Designing an antibody Fv against an HTH cro/C1-type domain-containing protein

The starting design is an antibody Fv that finds no well-defined position on its target, an HTH cro/C1-type domain-containing protein. All structures here are computed, and every statement about binding is a prediction from a modelled interface, not a measurement.

Target sequence: MKTKHYLQRYIAQKVKYLRKKQNMSQEELSERADLGLKYINQLENQNVNLTIHSLEKVISALELTPEEFFNFDSLEASSDPTDSLSLKRVNMKIKQLPVGKREKILTIFEDLLDSL

Starting design: VH: DVQLQESGPSLVKPSQTLSLTCSVTGDYIIYGFDSWIRKFPGNRLEYMGYVNYLGIRRYNPSLKSRISITRDTSKNQYYLDLNSVTTEDTATYYCANYPEGYWGQGTLVTVSA VL: DIVLTQSPATLSVTPGNSVSLSCRASQSVGNNLHWYQQKSHESPRLLIKYADELMSGIPSRFRGRGRGTRFRLSINSVETEDFGMYFCQQRRRGRNTFGGGTKLEIK

Residues are numbered sequentially along each chain, not by an antibody numbering scheme. Each candidate is made from, and compared with, the parent sequence, meaning the best design so far.

Candidate 1. With heavy P99->N in CDR-H3 and light R92->N in CDR-L3, the modelled interface improves. The Fv now takes a defined position. Heavy N99 hydrogen-bonds to the backbone of target E63 and to target E68, while light N92 rests against target N23 and hydrogen-bonds to it. Asparagine can donate hydrogen bonds where proline cannot, which may help at heavy 99, but neither change is tested alone. Both enter the parent sequence.

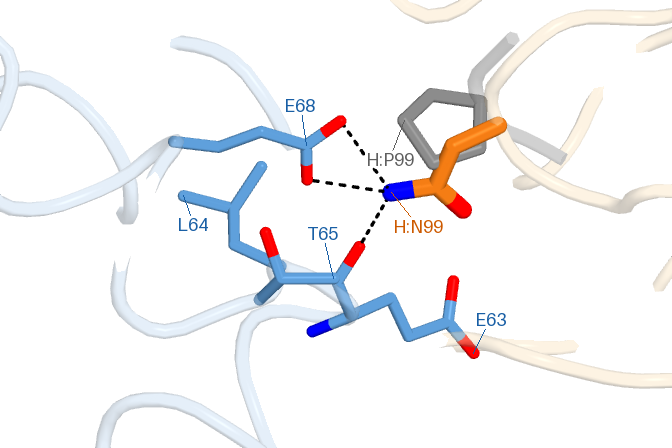
Heavy P99->N beside target E63, L64, T65 and E68, with the old side chain gray, the new one orange and target residues blue. The close-ups each come from a single predicted structure, whose polar contacts are dashed; a bond that most other predictions lack is treated as absent in the text.

Candidate 2. Heavy Y53->S in CDR-H2, paired with light V29->A in CDR-L1, is predicted to diminish binding. In the parent sequence, heavy Y53 lies across target S60, L64, T65 and P66 and hydrogen-bonds to the L64 backbone, whereas light V29 only grazes target N23. The candidate has no reliable placement and is dropped. Losing the ring is the likelier cause, though the pairing leaves that open.

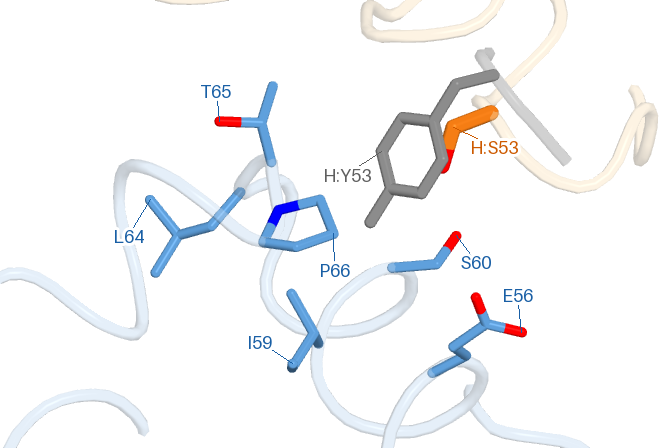
Heavy Y53->S with target E56, I59, S60, L64, T65 and P66.

Candidate 3. Heavy Y53->L is tried alone, and the modelled interface deteriorates. Again the Fv's position becomes uncertain. Leucine is hydrophobic but has neither a flat ring nor a hydrogen-bond donor in its side chain, suggesting that the patch around target L64 needs more than nonpolar bulk. Tyrosine stays.

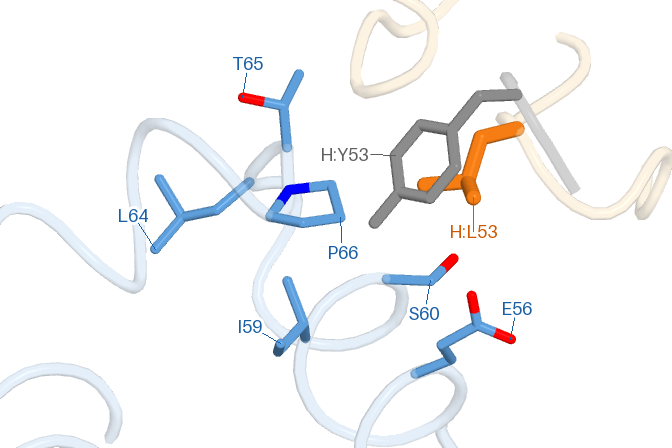
Heavy Y53->L with target E56, I59, S60, L64, T65 and P66.

Candidate 4. Heavy N99->D, in CDR-H3, is predicted to diminish binding. Asparagine bonds to target E68 and the E63 backbone, but with aspartate no dependable pose emerges. The shapes are nearly identical, so the probable trouble is trading a hydrogen-bond donor for a negative charge beside a glutamate. The parent sequence keeps asparagine.

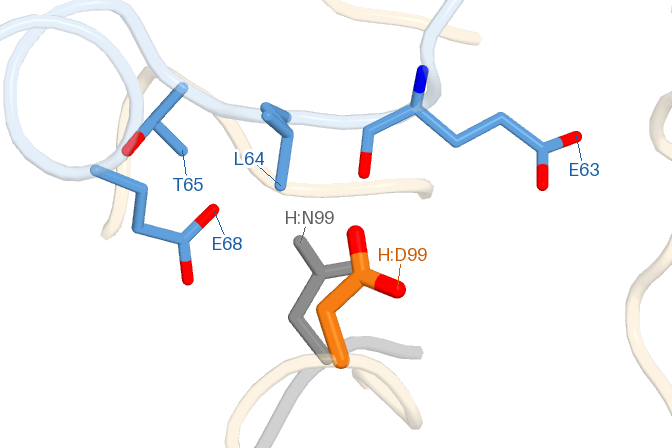
Heavy N99->D near target E63, L64, T65 and E68.

Candidate 5. When CDR-H2 takes heavy Y50->K and heavy L54->F, the modelled interface deteriorates sharply. Heavy Y50 normally leans on target E63 and hydrogen-bonds to it, and heavy L54 meets target E56. The altered Fv cannot be placed with confidence and is discarded. Lysine might seem a natural partner for glutamate, but the lost ring, the bulkier phenylalanine or both may spoil the fit.

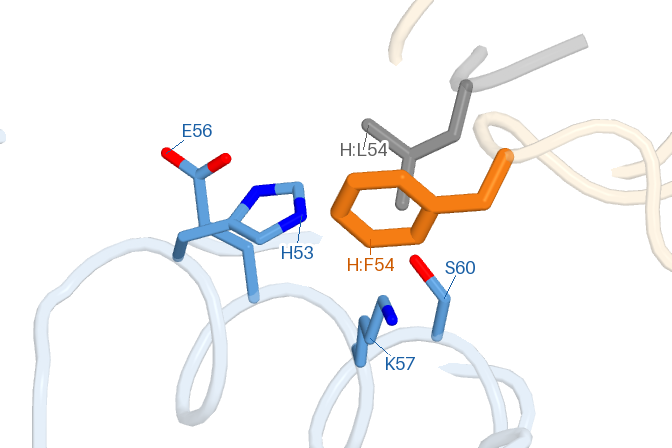
Heavy L54->F among target H53, E56, K57 and S60.

Candidate 6. Light V29->T in CDR-L1 and light S56->V in CDR-L2 leave predicted binding about the same. Light 29 gives up its faint contact with target N23, while light 56, previously free, brushes target M92 and Q96. Both positions appear peripheral, and neither change is kept.

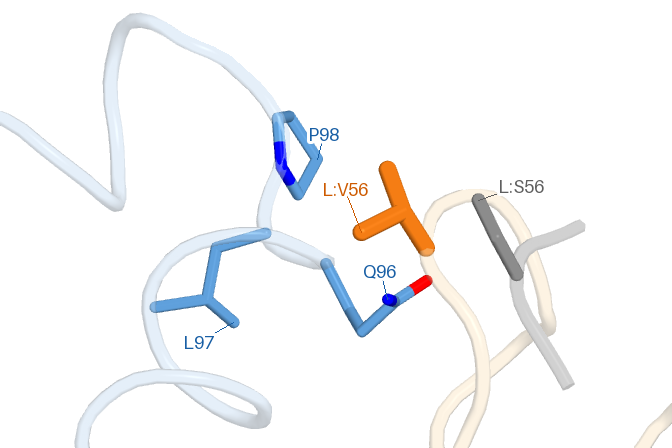
Light S56->V near target Q96, L97 and P98.

Candidate 7. Heavy N52->D, in CDR-H2, is predicted to boost binding. Both residues hydrogen-bond to target S60, but with aspartate the neighbouring heavy Y53 also bonds to the S60 backbone. A carboxylate is a strong acceptor for a serine hydroxyl and may seat the loop more snugly. The same swap fares differently at heavy 99, where the partner is acidic. Heavy D52 is carried forward.

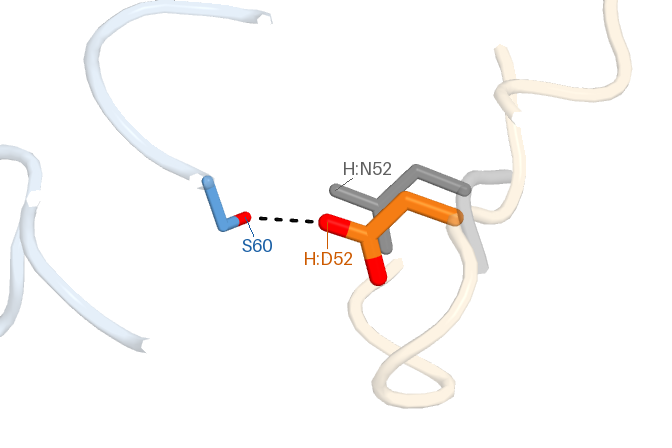
Heavy N52->D beside target S60.

Candidate 8. With heavy Y98->A in CDR-H3 and light S56->T in CDR-L2, the modelled interface deteriorates. Alanine loses the tyrosine's packing and hydrogen bond with target E63, and light 56 loses a marginal contact with target K95. The bond from heavy N99 to target E68 also goes, as does the contact of light N32 with target Q22. The missing tyrosine probably matters most, though it is not isolated. The pair is set aside.

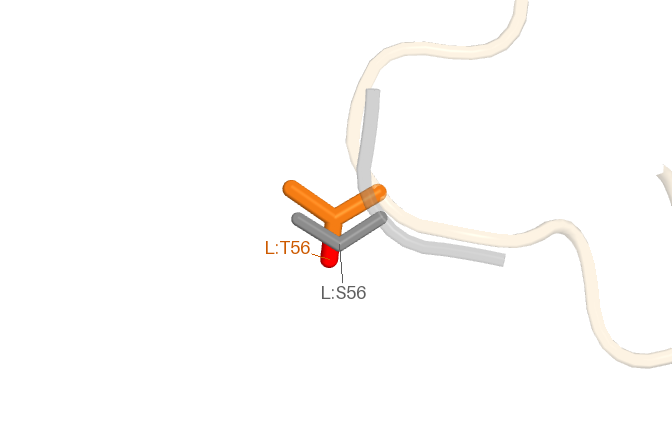
Light S56->T, with no target residue near enough to draw.

Candidate 9. Heavy L54->K and heavy R58->S, both in CDR-H2, are predicted to diminish binding greatly. In the parent sequence, heavy L54 touches target E56, and heavy R58 lies against target R32 and bonds to its backbone despite their like charges. The candidate has no settled pose and is not kept. Its charges look better matched on paper, so the original packing and backbone bond may count for more.

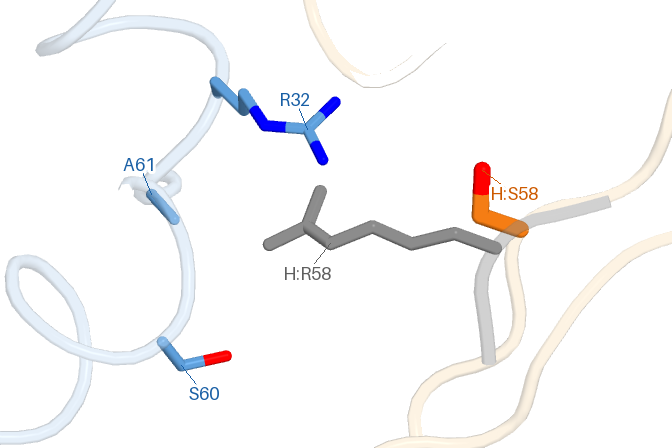
Heavy R58->S with target R32, S60 and A61.

Candidate 10. After heavy F33->W in CDR-H1, the modelled interface deteriorates severely. Phenylalanine fits against target E63, L64 and T65, whereas tryptophan leaves the Fv without a clear position. The larger ring probably lacks room at this central spot, and phenylalanine remains.

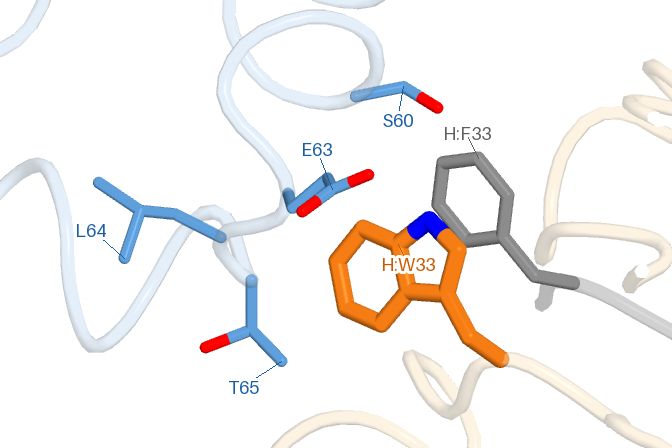
Heavy F33->W beside target S60, E63, L64 and T65.

Candidate 11. The change is light N31->Q in CDR-L1, and the modelled interface improves. Glutamine keeps the packing against target K21 and adds a hydrogen bond between their backbones, while light Y50 comes to rest on target Q22. Since the new bond uses main-chain atoms, the longer side chain presumably acts indirectly, by adjusting how the loop lies. It joins the parent sequence.

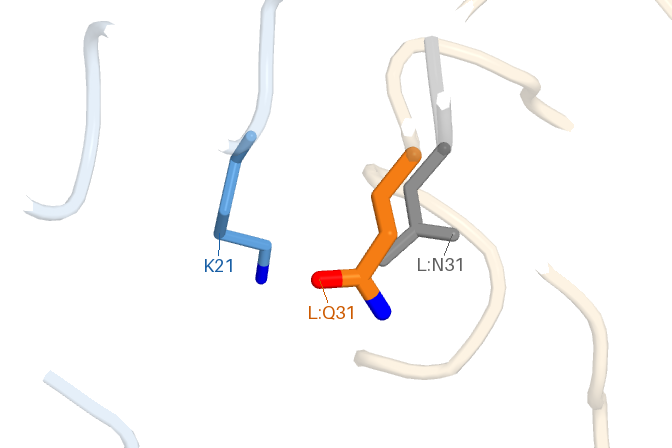
Light N31->Q next to target K21.

Candidate 12. Light S28->T, also in CDR-L1, makes essentially no difference to predicted binding. The serine's backbone hydrogen bond to target N23 gives way to a glancing contact, while light D52 gains a salt bridge with target K21. Loss and gain may cancel, and serine stays.

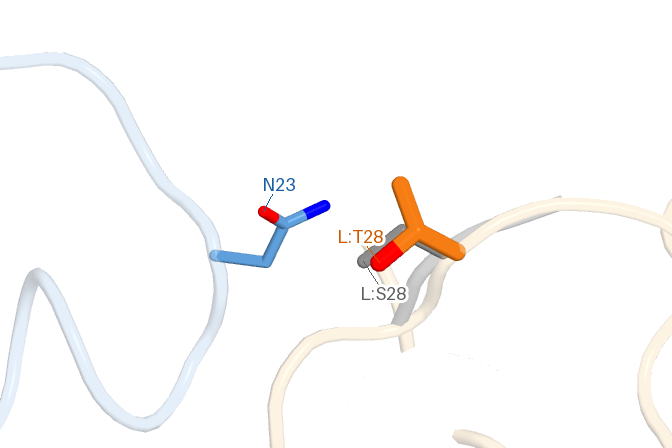
Light S28->T next to target N23.

Candidate 13. Combining heavy D52->T in CDR-H2 with heavy E100->Y in CDR-H3 is predicted to diminish binding. Tyrosine replaces a like-charge approach to target E68 with packing, but threonine loses the bond to target S60. The Fv shifts, and the light chain gains polar contacts with target K21 and Y17. Meanwhile heavy Y53 and R58 lose their bonds to the backbones of target L64 and R32, respectively. The light-chain gains apparently cannot repay the CDR-H2 losses, and the parent sequence stands.

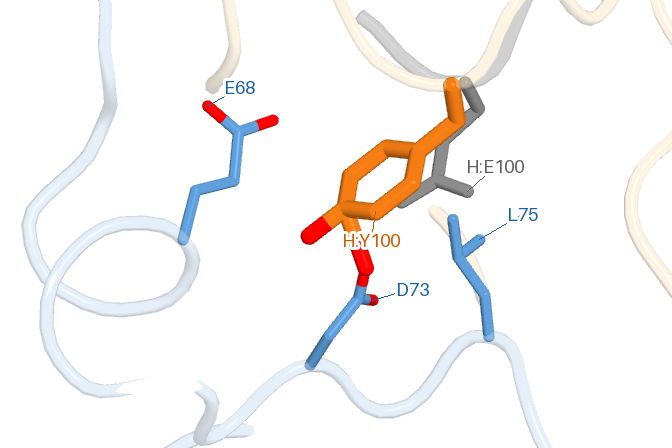
Heavy E100->Y with target E68, D73 and L75.

Candidate 14. With light N92->F and light G94->Y in CDR-L3, the modelled interface deteriorates. Both original residues only skim the target in the current parent sequence. The phenylalanine now presses on target N23, and the tyrosine meets target R32 and E63 and bonds to the A61 backbone. Other light-chain contacts form too, but heavy R58 loses its hold on target R32, and light S28 its bond to target N23. The new rings may displace more useful interactions, and neither is retained.

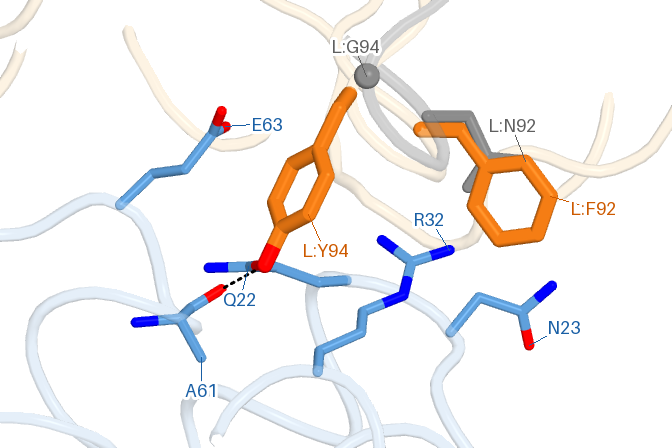
Light G94->Y and light N92->F among target Q22, N23, R32, A61 and E63.

Candidate 15. Heavy D52->Y in CDR-H2 and heavy N99->V in CDR-H3 are predicted to diminish binding steeply. Tyrosine still bonds to target S60, but valine merely touches target E68, without the asparagine's hydrogen bonds. The Fv shifts, and although heavy R58 gains a salt bridge with target E63, heavy Y50 loses its packing there and heavy Y53 its bond to the target L64 backbone. Added bulk and a missing donor could both contribute. The candidate is dropped.

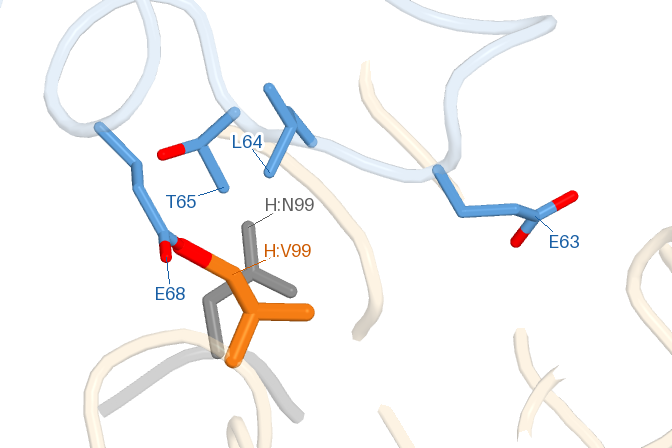
Heavy N99->V near target E63, L64, T65 and E68.

Candidate 16. When CDR-H2 takes heavy Y53->W and heavy I56->T, the modelled interface improves. Tryptophan keeps the bond to the target L64 backbone, though not that to the S60 backbone, and extends the packing to target E56 and I59. Threonine hydrogen-bonds to target S60, which isoleucine scarcely reaches, and heavy L54 gains contact with target K57. A broader ring and a better polar match are both plausible causes, and the changes go forward together.

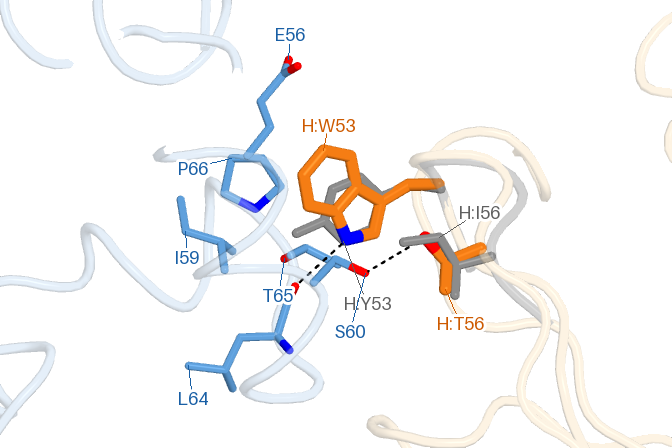
Heavy Y53->W and heavy I56->T with target E56, I59, S60, L64, T65 and P66.

Candidate 17. Heavy G55->E in CDR-H2 and heavy E100->K in CDR-H3 are together predicted to boost binding. Neither position has a consistent target contact in the parent sequence or the candidate, so contacts do not explain the result. Lysine could suit the acidic surroundings of target E68 at longer range, but that is conjecture. Both changes are kept.

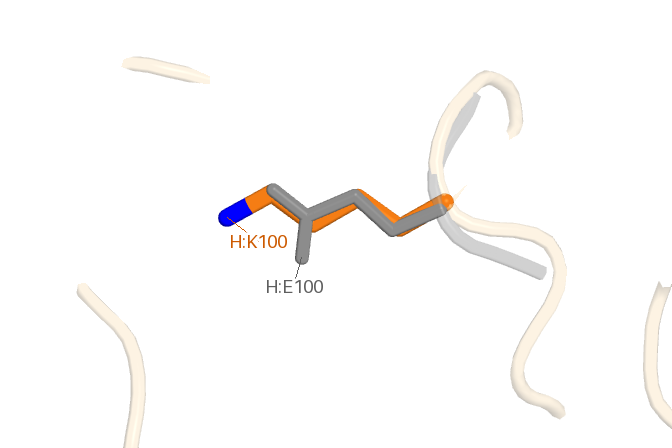
Heavy E100->K, with no target residue near enough to draw.

Candidate 18. Given heavy N99->L in CDR-H3 and light D52->E in CDR-L2, the modelled interface deteriorates. Leucine touches target L64 but forfeits the hydrogen bonds to target E68 and the E63 backbone. Light 52 loses its slight contact with target K21, and light Q31 no longer packs there. The result fits a need for a donor at heavy 99, though the light-chain change may share the cost. Neither is adopted.

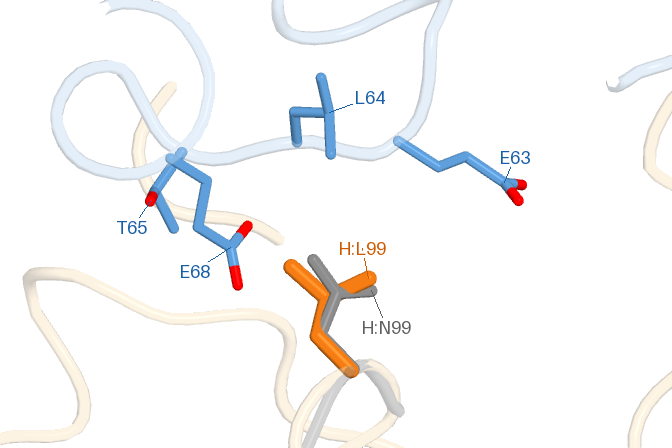
Heavy N99->L near target E63, L64, T65 and E68.

The best design overall is candidate 17, whose modelled interface is well defined and far better than the starting design's. It carries heavy N52->D, Y53->W, G55->E, I56->T, P99->N and E100->K, with light N31->Q and R92->N.

Final design: VH: DVQLQESGPSLVKPSQTLSLTCSVTGDYIIYGFDSWIRKFPGNRLEYMGYVDWLETRRYNPSLKSRISITRDTSKNQYYLDLNSVTTEDTATYYCANYNKGYWGQGTLVTVSA VL: DIVLTQSPATLSVTPGNSVSLSCRASQSVGQNLHWYQQKSHESPRLLIKYADELMSGIPSRFRGRGRGTRFRLSINSVETEDFGMYFCQQRNRGRNTFGGGTKLEIK

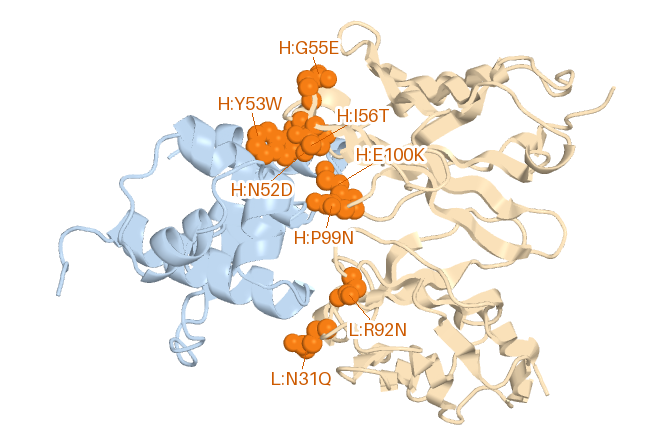
The whole final complex, with the target pale blue, the binder pale orange and side chains that differ from the start as orange spheres.

Against this target, the predictions favor a heavy chain that grips the stretch from target E56 to E68. Heavy F33, Y50 and Y98 surround target E63 with aromatic rings, the tyrosines adding hydrogen bonds. Heavy 53 suits a broad aromatic side chain that can donate to the target L64 backbone, with leucine packing beside it at heavy 54. Small polar residues, heavy D52 and T56, engage target S60, and heavy 99 suits a neutral amide facing target E68. Heavy R58 holds target R32.

On the light chain, the favored design uses mostly polar contacts. Light S28, Q31, N32, Y50 and N92 hydrogen-bond along target K21 to N23, while light E53 and R93 form salt bridges with target K21 and E28, respectively.

The predictions disfavor tryptophan at heavy 33, leucine at heavy 53 and aspartate at heavy 99. Less certainly, because the evidence comes from paired changes, they argue against removing the tyrosines around target E63, making heavy 99 hydrophobic, crowding CDR-L3 with rings, or giving up CDR-H2 packing for an apparent charge match.